User: The target is a probable glycine cleavage system H protein from Sulfolobaceae. Its sequence is: MAEVYGFKFPEDLLYDAEKHVWAKLENGNVITLGITDLGQYMIGRIFAVEPKEIGAKINSRTPVFTLESAKWVGKFRFPVEGEVIDVNKELIDHPEKINEDPYNAWIVKIKVEKIPQNFKPFSEVKSYFEKEGERIAKR

The starting design, an 83-residue minibinder, is: SIENLSKEQLKNLVKELREIRKEFAKDMGISEDEVYDFFGSKPMEEVVEEIMNLSKEEFEEWKKKNKKRLIEMYEEYKKEKNQ

Where does it sit on the target?

Expert: On a surface of strands and loops, where the target's nonpolar Phe47, Ala70 and Val73 lie among charged residues such as Glu50, Glu68, Lys71 and Lys75. The binder faces it mainly with its first two helices. All structures and outcomes here come from computation, and none has been measured.

User: The first step is Lys11Thr. Is predicted binding stronger or weaker?

Expert: Weaker. Lys11, in the binder's first helix, has no steady contact with the target, yet the variant cannot be docked with confidence. The contacts don't explain this, though threonine suits helices less well than lysine. The starting design remains the current lead.

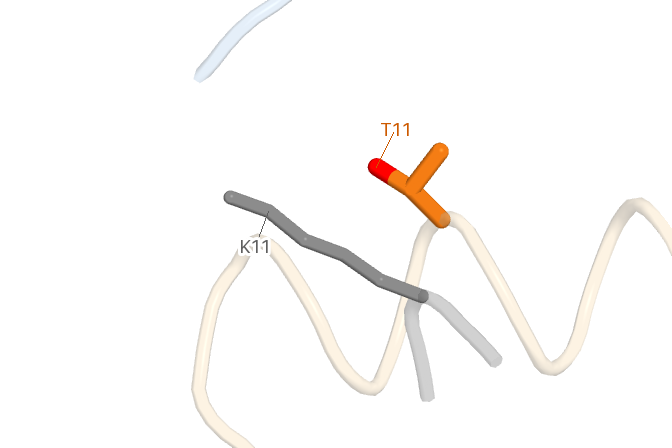
Lys11Thr has no target residue near enough to draw; close-ups show old side chains in gray, new ones in orange and target residues in blue. Dashes in these pictures mark polar contacts in a single prediction; a bond that most other predictions lack is treated as absent in the text.

User: Is Leu13Glu expected to retain, exceed or fall short of the current lead's binding?

Expert: It falls short. Leu13, also in the first helix, rests against target Phe47, and with glutamate no reliable pose emerges. A negative charge is probably a poor partner for that aromatic ring.

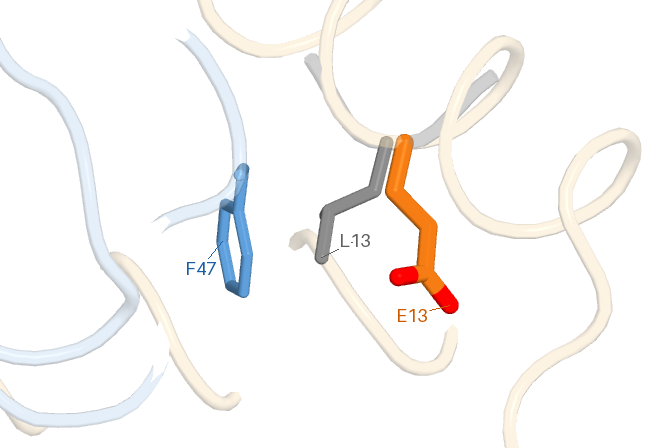
Leu13Glu is laid onto the earlier design's pose, with target Phe47.

User: Does Tyr36Phe strengthen the binder's predicted hold?

Expert: No, binding gets weaker. Tyr36, in the second helix, lies against target Thr66, Val73 and Lys75. Phenylalanine removes only the hydroxyl, yet the pose becomes uncertain. That polar tip may suit this partly polar patch, although no specific hydrogen bond accounts for the loss.

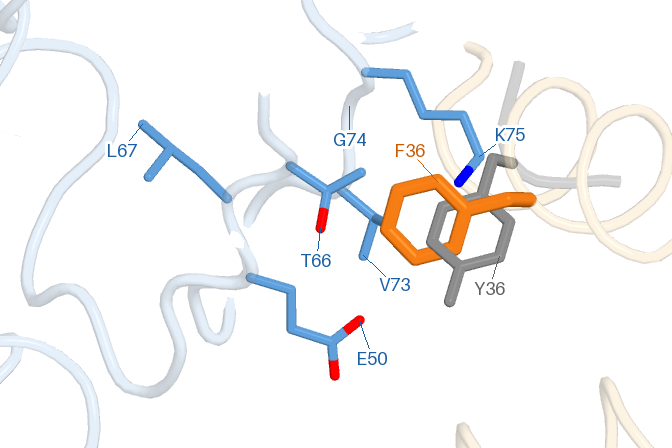
Tyr36Phe is shown with target Glu50, Thr66, Leu67, Val73, Gly74 and Lys75.

User: Stronger or weaker in the model for Ala25Gly+Met44Gln?

Expert: Much stronger, and this becomes the current lead. In the second helix, Met44 packs against target Glu68, Lys71, Trp72 and Val73. Glutamine keeps the last three contacts and hydrogen-bonds to Glu68 and the Ser69 backbone, so its amide seems to satisfy polar groups that methionine only covers. Binder Leu17 also gains contact with target Phe47, while two salt bridges elsewhere disappear. Position 25 makes no steady contact either way, but the swaps come together, so neither earns sole credit.

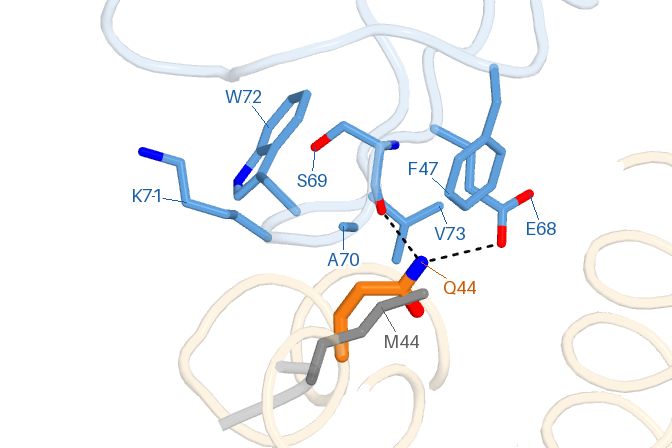
Met44Gln is shown with target Phe47 and Glu68 through Val73.

User: How does Leu13Tyr's predicted binding compare with the current lead's?

Expert: It falls short. The tyrosine leaves target Phe47 to touch Ala70 and hydrogen-bond to its backbone. Despite new polar contacts elsewhere, binder Val14 and Leu17 lose their packing on target Ala48 and Phe47. The larger ring appears to shift the helix off its nonpolar seat.

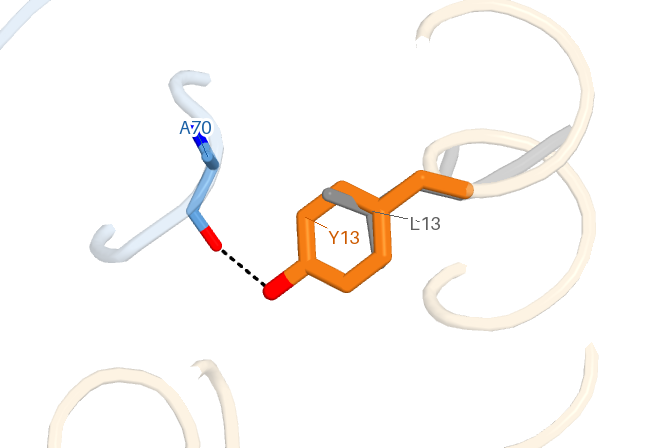
Leu13Tyr is shown with target Ala70, the old binder laid onto the new pose.

User: Does Leu17Met+Arg21Lys tighten the modelled grip?

Expert: No, it loosens it. Both sit in the first helix. Methionine gives up Leu17's contact with target Phe47 and only grazes Glu68. Lysine keeps Arg21's salt bridge to target Glu68 but loses its contact with Val73. Either loss of packing could be responsible.

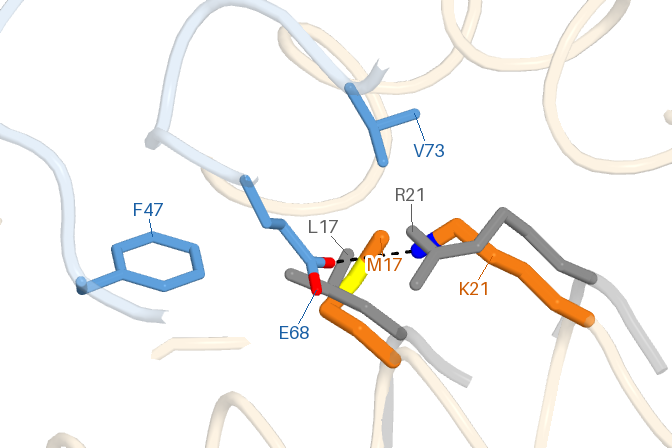
Leu17Met and Arg21Lys are shown with target Phe47, Glu68 and Val73.

User: Which word fits Pro43Ala's predicted binding, stronger or weaker?

Expert: Stronger, so it joins the current lead. Neither residue touches the target steadily, so contacts offer no explanation. Alanine may let the second helix settle better next to binder Gln44.

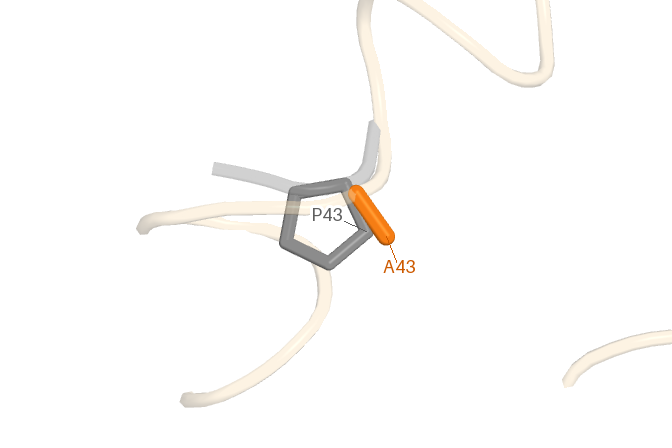
Pro43Ala is shown with no target residue close enough to draw.

User: Does Tyr36His+Glu45Gln match, beat or trail the current lead in predicted binding?

Expert: It trails by a wide margin. Histidine keeps only target Lys75 of Tyr36's three partners, losing Thr66 and Val73, perhaps because its ring is smaller. Binder position 45, in the second helix, still touches target Lys71 but no longer offers it an opposite charge. The two effects can't be separated.

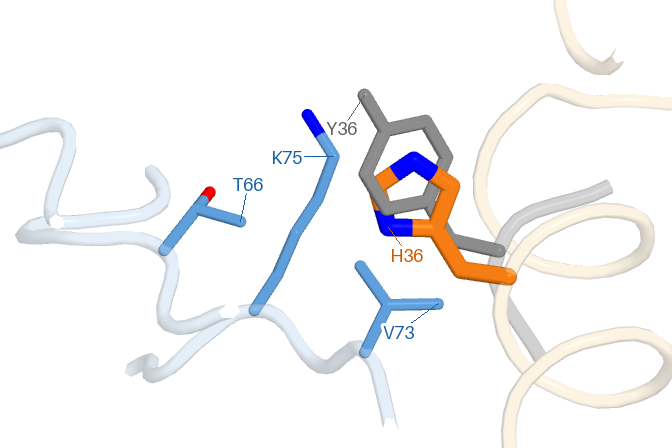
Tyr36His is shown with target Thr66, Val73 and Lys75.

User: Is Arg21Gln expected to strengthen binding?

Expert: No, binding gets far weaker. Arg21 forms a salt bridge with target Glu68, which shorter, neutral glutamine cannot replace, and the variant finds no dependable pose. That charge pair looks like an anchor.

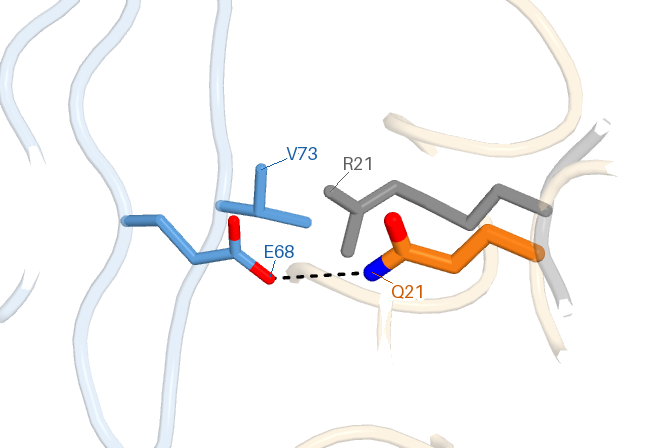
Arg21Gln is shown with target Glu68 and Val73.

User: Does Ile2Gln+Glu3Pro come out stronger or weaker in the predictions?

Expert: Weaker. Ile2, in the binder's opening loop, covers target Phe47 and Ala70, while glutamine makes no lasting contact. Proline takes over both partners, where Glu3 only brushed target Arg45, but binder Leu17 loses Phe47. The replacement packing seems not to compensate.

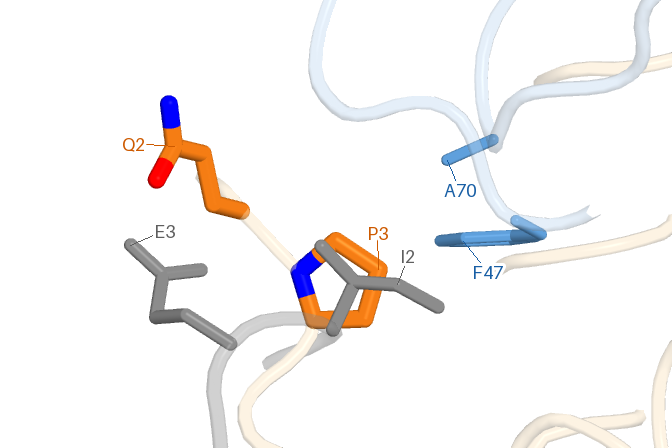
Ile2Gln and Glu3Pro are shown with target Phe47 and Ala70, the old binder laid onto the new pose.

User: Does Leu10Ile+Glu45Ile retain, exceed or fall short of the current lead's computed binding?

Expert: It retains it, and the current lead is unchanged. Ile10, in the first helix, keeps leucine's contact with target Phe47 and adds Arg45. Binder Ile45 keeps target Lys71 and adds Ala70, while binder Leu17 loses Phe47. Gains and losses may cancel, and a charge at binder position 45 appears dispensable here.

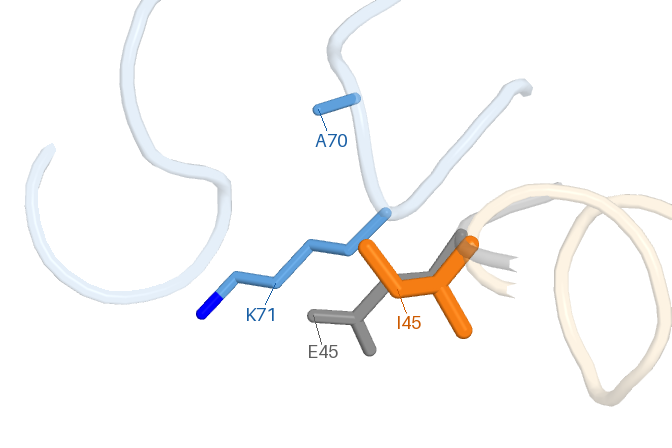
Glu45Ile is shown with target Ala70 and Lys71.

User: Does Gln44Arg+Glu45Gln improve the predicted hold?

Expert: No, it weakens sharply, and the binder has no convincing placement. Gln44's hydrogen bonds to target Glu68 and Ser69 are no longer assured, nor is Glu45's contact with Lys71. Arginine might pair with Glu68 but may be too bulky for this spot. Glu45Gln also features in the earlier large drop, so it may share the blame.

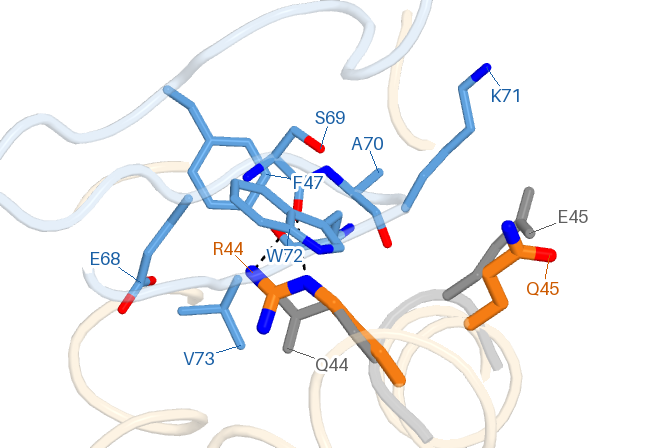
Gln44Arg and Glu45Gln are shown with target Phe47 and Glu68 through Val73.

User: Stronger or weaker predicted binding for Leu10Ser+Glu32Phe?

Expert: Much weaker. Serine only skims target Phe47, which Leu10 packs against, and binder Leu17 loses that ring too. In the second helix, phenylalanine forfeits Glu32's salt bridge to target Lys75 and hardly reaches it. Both losses plausibly contribute.

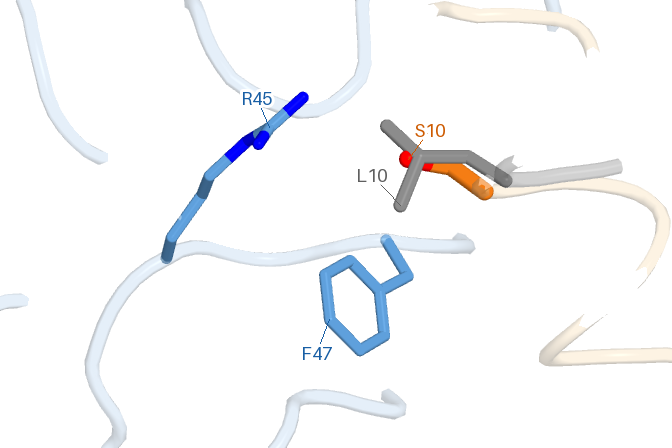
Leu10Ser is shown with target Arg45 and Phe47.

User: Where does Arg18Lys+Glu32Asp's modelled binding stand against the current lead's?

Expert: It exceeds it, and both swaps are carried forward. Arg18, in the first helix, has no steady partner in the design they replace, whereas lysine forms a salt bridge with target Glu50. Shorter aspartate gives up Glu32's packing on target Lys75 but keeps the salt bridge. The added charge pair is a plausible cause, though neither swap is tried alone.

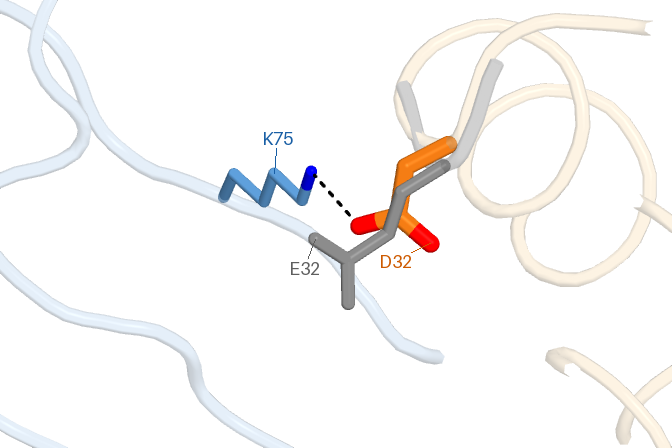
Glu32Asp is shown with target Lys75.

User: Is Leu17Ser+Val48Ala predicted to strengthen the hold?

Expert: No, binding gets much weaker. Leu17 spans target Phe47 and Glu68, while serine just grazes Glu68. Binder Ala48, in the second helix, still meets target Ala70, with less bulk than valine. New contacts form elsewhere, but shrinking two nonpolar side chains probably leaves the interface underfilled.

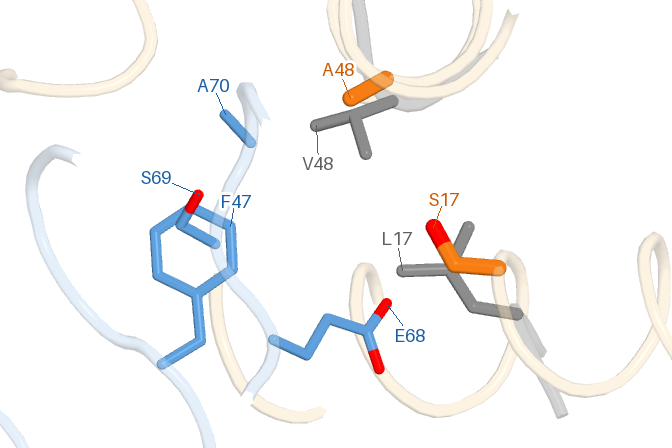
Leu17Ser and Val48Ala are shown with target Phe47, Glu68, Ser69 and Ala70.

User: Is the prediction for Lys18Leu+Glu45Leu stronger or weaker?

Expert: Far weaker. Leu18 cannot keep lysine's salt bridge to target Glu50, and binder Leu17 loses contact with Glu68. Leu45 still touches target Lys71. Since isoleucine is tolerated there in another pairing, the lost bridge is the likelier cause, though it isn't isolated.

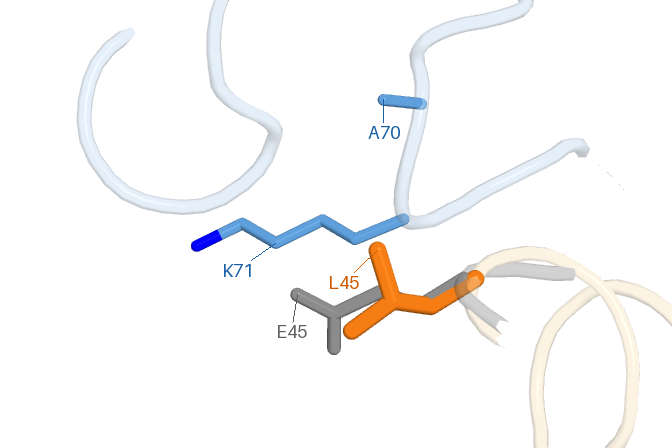
Glu45Leu is shown with target Ala70 and Lys71.

User: Which design is best overall?

Expert: The one carrying Arg18Lys+Ala25Gly+Glu32Asp+Pro43Ala+Met44Gln, which has a confidently modelled interface and is predicted to bind far better than the start. Its sequence is: SIENLSKEQLKNLVKELKEIRKEFGKDMGISDDEVYDFFGSKAQEEVVEEIMNLSKEEFEEWKKKNKKRLIEMYEEYKKEKNQ

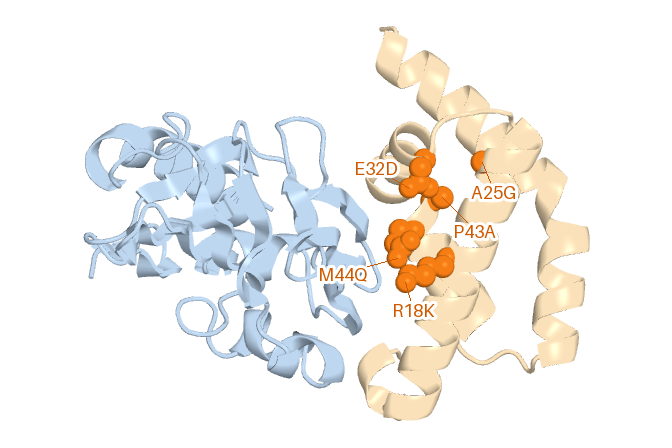
The whole final complex shows the target in pale blue, the binder in pale orange and side chains that differ from the start as orange spheres.

User: What does this target want from a binder?

Expert: The predictions favor aliphatic side chains around target Phe47, supplied by binder Ile2, Leu10, Leu13, Val14 and Leu17, with binder Val48 against Ala70. Around these they favor matched charges: binder Lys18 for target Glu50, Arg21 for Glu68, and Asp32 and Asp33 for Lys75, with Asp33 also reaching Arg77. They prefer tyrosine at binder position 36, against target Val73 and Lys75, and glutamine at 44, hydrogen-bonding to Glu68 and Ser69, with alanine rather than proline just before it.

They disfavor small or polar replacements facing target Phe47, charge or extra bulk at binder position 13, threonine at 11, and losing the charge at 21. From paired swaps, and so less certainly, they also warn against arginine at 44 and uncharged residues at 18 or 32.